How does a small protein grip a surface where strand backbone, greasy side chains and charged groups lie side by side? Backbone needs hydrogen-bond partners, nonpolar groups favor cover, and charges are costly to take out of water. That is the problem posed by this site on dynactin subunit 5.

The target sequence: MEMRDINYDRSEYVETASGNRVSRRTVLCGSQNIVLQGKVIIQSDAIIRGDLANVKTGRYCIISKEAVIRPPYKKFSKGVAFFPLTMGDHVYVGERSVVNAANIGSYVYIGRNVVLVMNFSNYISSISFNLINRVSF

The starting design, an 85-residue minibinder with three helices and a short final strand: MSEEEELERLRALYEEEKARVEAFIEKNNLSEEKRRVMREMLEGYYEANSEYRTPESYEDMREFVKDMLEAAKDGKLKVVVAAEQ

Predicted starting complex, target first:
């Protein structure tokens, strides 16, 4: 994989007191419902839908360019309910991936172009143009 | 730091982390699938940190790789990647 050139433009980021680095091009919907524990990197054009339900990440998470973090929902006879999205520490979400699940855990690497959806049996499934591999160490 | 010097530092950091990952792969005799996954993870972290391009972000990458390898050794690391066509 070819390495990209390095260009410094620190005005591109907002740095929080706990050391999170958030691109100014990130779309944070309902930012009052989004909690980043610290040392989190959110890259450009990522979308976090805190307006749907609370979104919480642990420390050292990376949300790559154009990734979508969206709390899942379930239909009921009278409407829909959204479930909070939580992820633990050291979660990497690759470019253009969609996390539509309630609980990711810690030490999880999600590659690029992966779609994770919640099944209400509490296991992760993926729908994309590519098949998904799960690798445990 | 000049742009050229920072690019060299970033390359040096990446090569150090690559060597760390390759040593882990060799020491643990990982399958080809796990080798590919570990290399993809390192490349993914390097690319993600290069967009934010601060010395602090590259130190965070070093820490992240260290913690990732410890999690892998302890059986705690899970990886989800697109499958081969």
């Amino acid at each position: 994989m070819e390495m990209r050139d390095i260009n410094y433009d620190r005005s591109e980021y907002v740095e929080t007191a706990s050391g999170n680095r958030v691109s100014r091009r990130t779309v944070l919907c309902g930012s009052q419902n989004i909690v980043l524990q610290g040392k989190v990197i959110i890259q450009s054009d990522a979308i976090i839908r805190g307006d749907l339900a609370n979104v919480k990440t642990g420390r050292y998470c990376i949300i790559s360019k154009e990734a979508v973090i969206r709390p899942p929902y379930k239909k009921f006879s009278k409407g829909v309910a959204f479930f909070p999205l939580t992820m633990g520490d050291h979660v990497y979400v690759g470019e253009r991936s969609v996390v539509n699940a309630a609980n990711i855990g810690s030490y999880v690497y999600i590659g690029r172009n992966v779609v994770l959806v919640m099944n209400f049996s509490n296991y992760i499934s993926s729908i994309s143009f590519n098949l998904i591999n799960r690798v445990s160490f | 730091m000049s742009e050229e010097e920072e690019l060299e530092r970033l390359r040096a950091l990446y090569e150090e982390e690559k060597a760390r990952v390759e040593a882990f792969i060799e020491k643990n005799n990982l399958s080809e699938e796990k080798r590919r996954v570990m290399r993809e993870m390192l490349e993914g972290y390097y690319e993600a940190n290069s967009e934010y391009r601060t010395p602090e972000s590259y130190e965070d990458m070093r820490e992240f790789v260290k913690d990732m390898l410890e999690a892998a050794k302890d059986g705690k690391l899970k990886v989800v990647v697109a499958a081969e066509q």

Every structure and outcome here is a computed prediction, with no experimental check. Each variant makes its swaps in the best binder so far, called the reference, and is compared with it.

Does Ala71→Arg + Ala83→Trp improve complementarity with the target?

Prediction: No, modelled binding worsens. On the third helix, Arg71 meets target Tyr107, as alanine did. Just past the strand, Trp83 keeps the backbone hydrogen bond to target Leu131 but trades packing against Leu131 and Ile132 for Tyr109. Binder Lys78 also loses its backbone bond to target Tyr107. The added bulk may disturb strand pairing, though neither swap can be singled out.

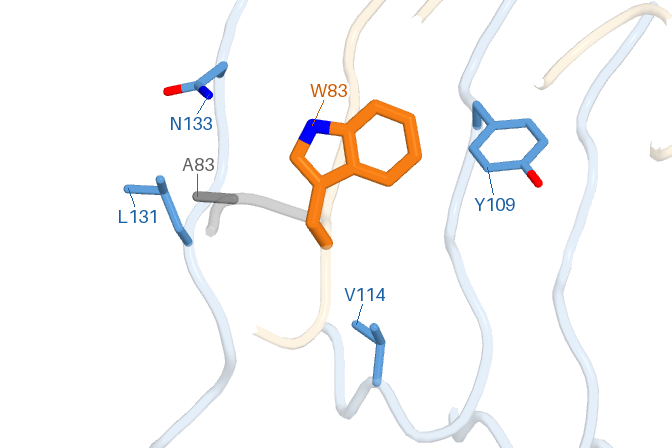
Ala83→Trp, with the old binder overlaid on the new pose: old side chain gray, new one orange, and target Tyr109, Val114, Leu131 and Asn133 blue. In every panel, a dashed line is a polar contact in that particular model; some don't hold up in repeat predictions, and the text doesn't count them.

Does Ala23→Glu + Val81→Asp confer improved recognition of the target?

Prediction: No, recognition is expected to worsen. Position 23, on the first helix, has no lasting target contact either way. In the strand, Val81 makes a backbone hydrogen bond to target Asn133, whereas Asp81 loses it and only grazes the surface as the pose shifts. Aspartate is charged and a poor strand former, making it the likelier cause.

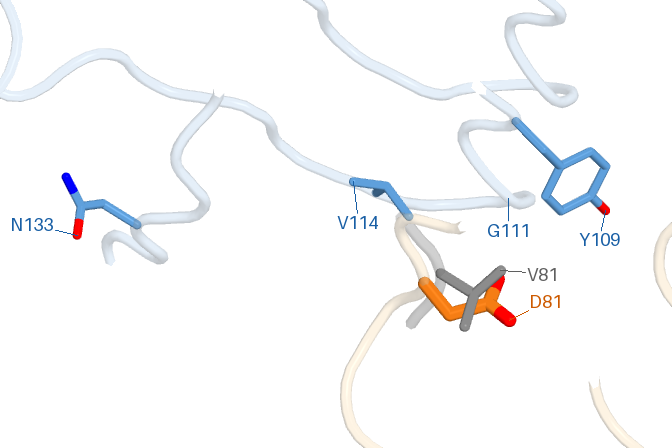
Val81→Asp beside target Tyr109, Gly111, Val114 and Asn133.

Is Asn49→Gln an upgrade?

Prediction: No, more of a sidegrade. Asn49, on the second helix, just brushes target Ile41. Glutamine, one methylene longer, reaches target Arg21 with a hydrogen bond. Such a bond competes with water, which may be why it adds little. The starting design remains the reference.

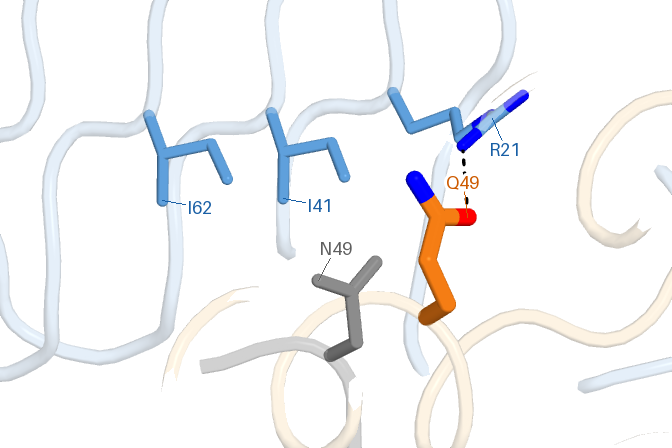
Asn49→Gln with target Arg21, Ile41 and Ile62.

Does Ala72→Met make the interface more complementary?

Prediction: No, computed binding weakens. Both side chains touch target Phe137 from the third helix. With methionine, however, binder Glu33 and Lys34 lose contact with target Val135, and Lys34 loses its hydrogen bond to the backbone of target Ser136. The longer side chain probably crowds this corner.

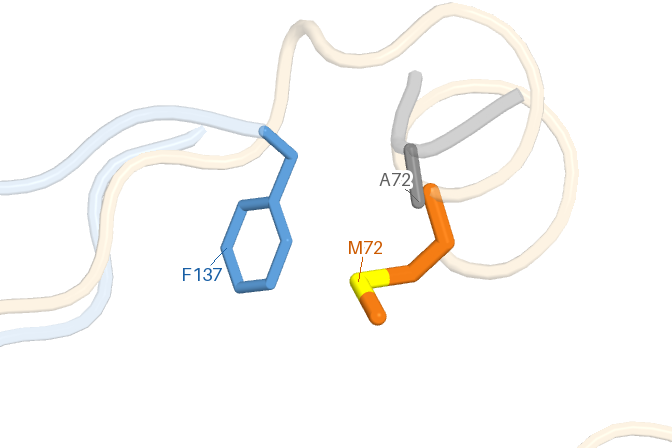
Ala72→Met next to target Phe137.

Does Glu33→Gly + Ala48→Ile help the binder recognize its target?

Prediction: No, modelled recognition worsens. Both swaps lie on the second helix. Ile48 settles against target Ile41, where alanine only skimmed the surface, but Gly33 gives up glutamate's contact with target Val135. Neighboring binder Lys34 loses its bond to target Ser136. Glycine may loosen the helix, although the two effects are not separated.

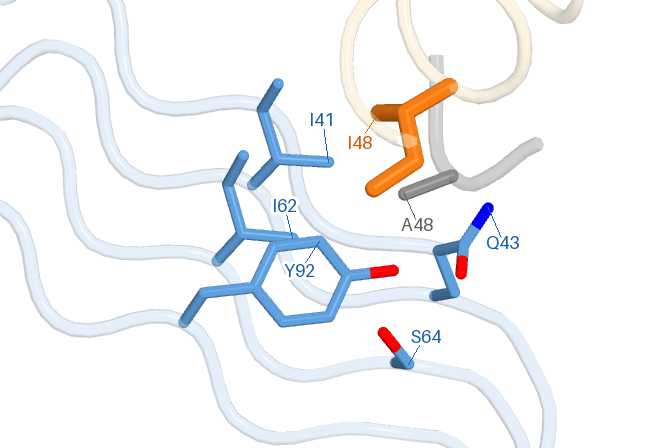
Ala48→Ile among target Ile41, Gln43, Ile62 and Tyr92.

Is Met38→Leu + Ala71→Val an upgrade?

Prediction: No, a downgrade. Leu38, on the second helix, still lies against target Phe137, and Val71 against target Tyr107, so the contacts do not explain the result. In general, leucine is less adaptable than methionine, and valine suits a helix less well than alanine.

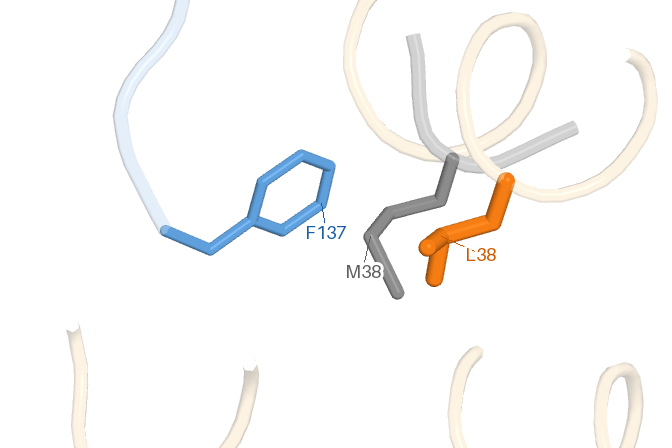
Met38→Leu beside target Phe137.

Does Asn49→Gln + Phe64→Trp improve the fit at the interface?

Prediction: Yes, modelled binding improves, and both swaps enter the reference. Gln49 again hydrogen-bonds to target Arg21. On the third helix, Phe64 rested against target Tyr60 and Ile62, while the larger tryptophan ring reaches target His90. Since Gln49 alone made little difference, the gain appears to need Trp64, by itself or in partnership with the glutamine.

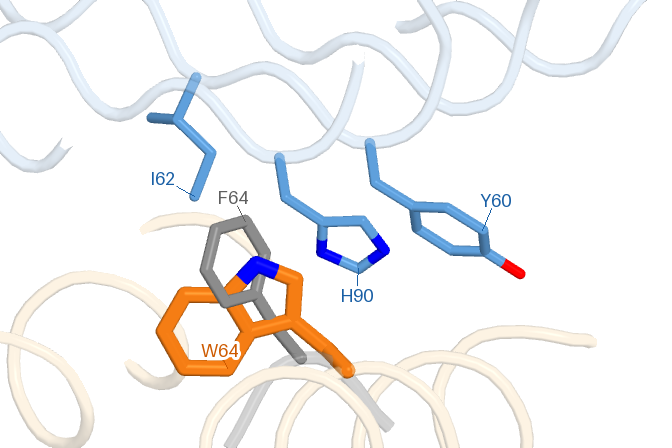
Phe64→Trp with target Tyr60, Ile62 and His90.

Does Leu77→Glu confer improved recognition?

Prediction: No, computed recognition is far worse. Leu77, in the loop leading into the strand, holds target Phe137 through both side-chain packing and a backbone hydrogen bond. Glutamate keeps neither, the pose shifts, and binder Val79 loses contact with target Tyr109. A carboxylate seems poorly suited to this aromatic patch, where it would shed water for little return.

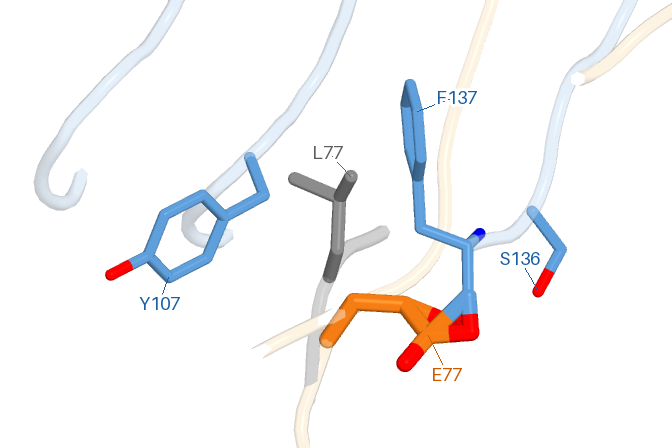
Leu77→Glu near target Tyr107, Ser136 and Phe137, with the old binder overlaid on the new pose.

Is Asp67→Asn + Ala82→Leu an upgrade?

Prediction: Yes, an upgrade, and the pair is carried forward. On the third helix, Asn67 touches and hydrogen-bonds to target His90, as aspartate did. In the strand, Leu82 turns alanine's glancing contacts into packing against target Asn113 and Val114, while binder Val81 gains contact with target Tyr109. Better filling along the strand is a plausible reason, but removing the charge at 67 could also contribute.

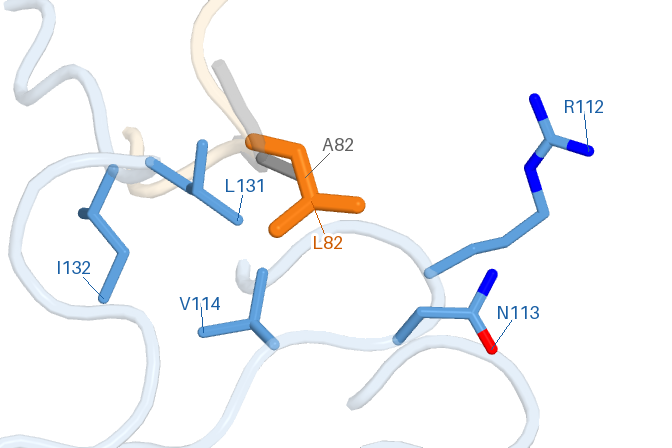
Ala82→Leu among target Arg112, Asn113, Val114 and Leu131.

Does Glu3→Lys improve complementarity with the target?

Prediction: No, binding is expected to weaken. Near the start of the first helix, Glu3 leans on target Tyr8, whereas lysine hydrogen-bonds to target Asn7. Farther away, binder Gln49 loses its bond to target Arg21, and binder Ala48 parts from target Ile41. The charge reversal may subtly change how the helices sit.

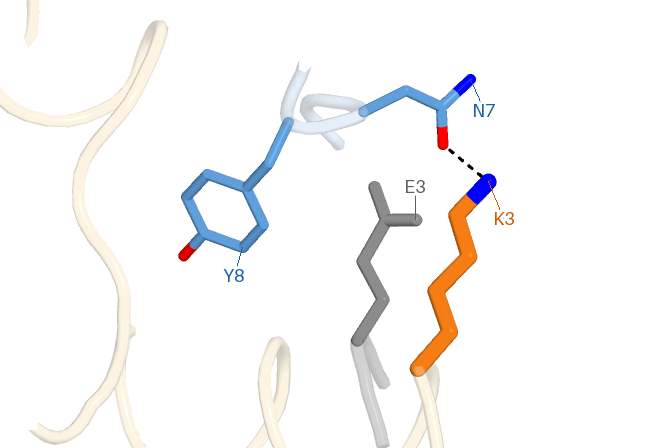
Glu3→Lys beside target Asn7 and Tyr8.

Does Leu30→Ile + Arg53→Phe sharpen recognition of the target?

Prediction: No, modelled recognition is about the same, and the reference stands. Both positions are in loops. Residue 30 only brushes target Phe137 in either form. Phe53 keeps arginine's contact with target Tyr8 but lacks its backbone hydrogen bonds to target Tyr8 and Arg10. A new contact between binder Leu7 and that tyrosine may offset the loss.

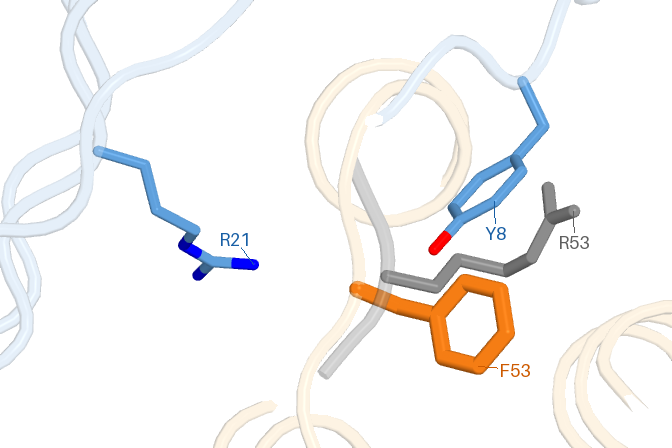
Arg53→Phe with target Tyr8 and Arg21.

Is Gly44→Val an upgrade?

Prediction: No, a downgrade. In the middle of the second helix, valine presses against target Tyr92, which glycine scarcely reached. Meanwhile, binder Val37 loses its packing against target Tyr109, and binder Glu40 takes it up. The branched side chain may be nudging the helix out of a better position.

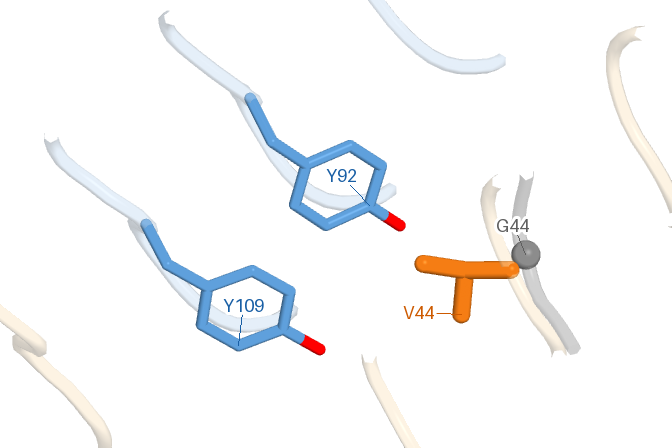
Gly44→Val near target Tyr92 and Tyr109.

Does Tyr52→Ser make the interface more complementary?

Prediction: Yes, computed binding improves, and this variant becomes the reference. At the end of the second helix, Tyr52 touched target Arg10, Tyr13, Glu15 and Arg21. Serine gives up Arg10 and Glu15, keeps the others, and adds a side-chain hydrogen bond to Arg21 alongside the existing backbone one. Binder Met41 also gains contact with target Tyr92, and binder Leu30 with target Phe137. A smaller residue perhaps lets the helix sit more snugly.

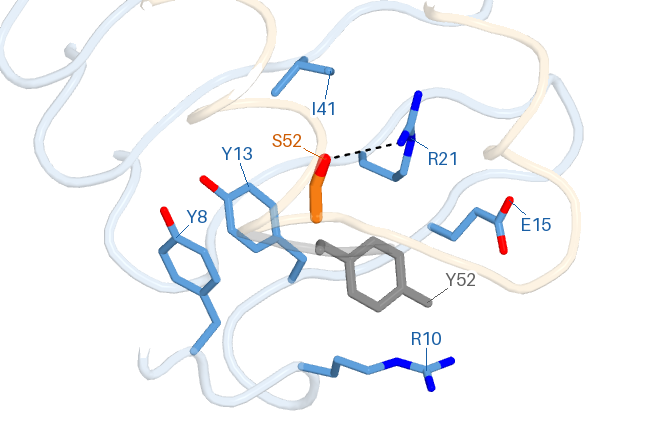
Tyr52→Ser among target Arg10, Tyr13, Glu15 and Arg21.

Does Glu3→Lys + Val81→Glu confer improved recognition?

Prediction: No, modelled recognition worsens. Residue 3 now only grazes target Tyr8 with either charge. Glu81 keeps the backbone bond to target Asn133 and adds a side-chain bond, but loses valine's packing there and against target Tyr109. That lost nonpolar cover may matter, though Lys3 was already unfavorable alone, so the blame is uncertain.

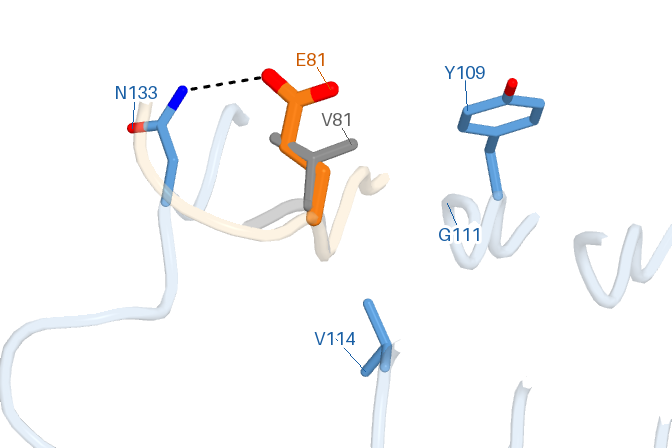
Val81→Glu beside target Tyr109, Gly111, Val114 and Asn133.

Is Ala23→Glu an upgrade?

Prediction: No, more of a sidegrade, and it is not kept. Neither side chain makes lasting contact with the target, though some contacts rearrange elsewhere. The reference has changed since this swap was paired with Val81→Asp, but the result supports the suspicion that aspartate caused that setback.

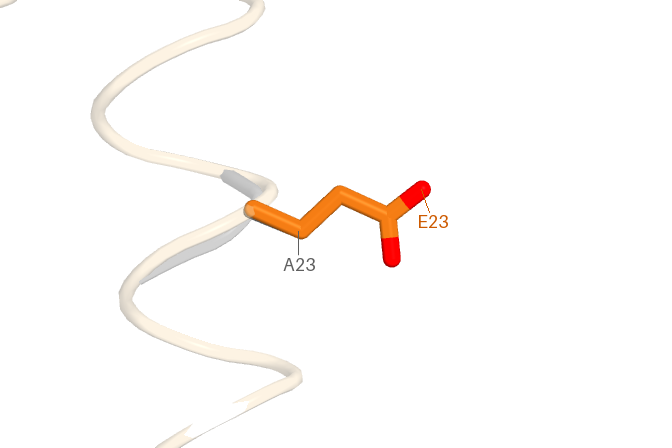
Ala23→Glu, with no target residue close enough to be drawn.

Does Glu6→Arg + Val65→Thr improve the fit at the interface?

Prediction: No, computed binding worsens. On the first helix, Glu6 forms a salt bridge with target Arg10. Arginine cannot replace that attraction and lies against target Tyr8 instead. Position 65, on the third helix, has no steady target contact either way, but a polar threonine could unsettle the binder's own packing. Either swap may contribute.

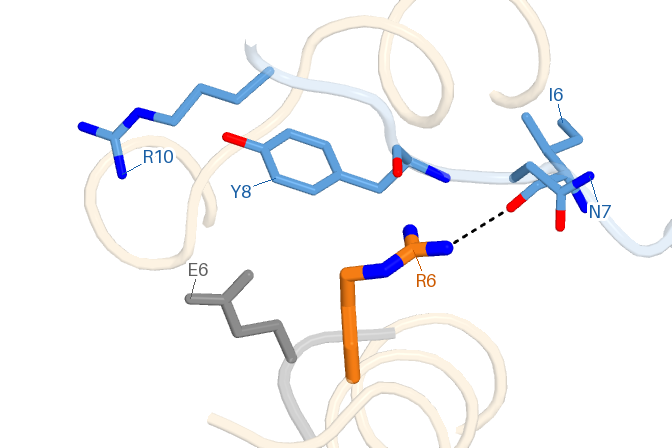
Glu6→Arg with target Ile6, Asn7, Tyr8 and Arg10.

The best design overall carries Asn49→Gln + Tyr52→Ser + Phe64→Trp + Asp67→Asn + Ala82→Leu. It is predicted to be far better than the start, and its interface is modelled with confidence.

Its sequence: MSEEEELERLRALYEEEKARVEAFIEKNNLSEEKRRVMREMLEGYYEAQSESRTPESYEDMREWVKNMLEAAKDGKLKVVVLAEQ

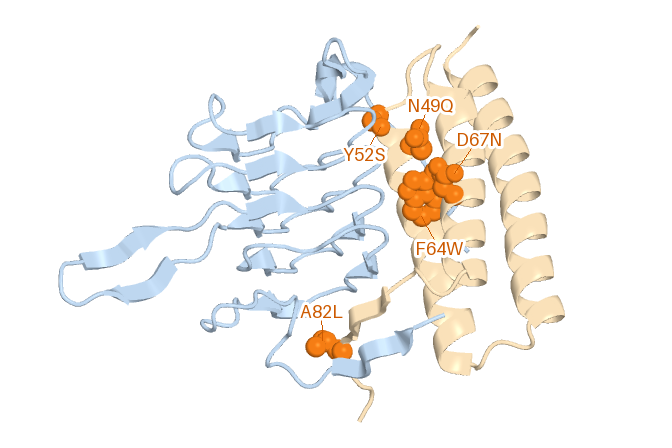
The final complex, with the target pale blue, the binder pale orange and side chains that differ from the start as orange spheres.

So what does this target want? The predictions favor a binder whose residues 77 to 83 pair backbone to backbone with the target's Tyr107–Gly111 and Leu131–Phe137 segments. Nonpolar side chains suit this stretch. The clearest case is binder Leu77, which joins Met38 and a small Ala72 around target Phe137. Support for binder Val81 and Leu82 comes only from paired swaps.

Along the helices, the favored design places a large aromatic, Trp64, and a neutral amide, Asn67, at target His90, though each arrived with another swap. It offers target Arg21 a small polar Ser52, backed by Gln49 and Asp60, and keeps an acidic Glu6 opposite target Arg10.

The predictions argue against acids at binder position 77 and probably 81, extra bulk at 44 and 72, and positive charge at 3 and possibly 6. A new contact seems worth having mainly when the rest of the interface can stay seated around it.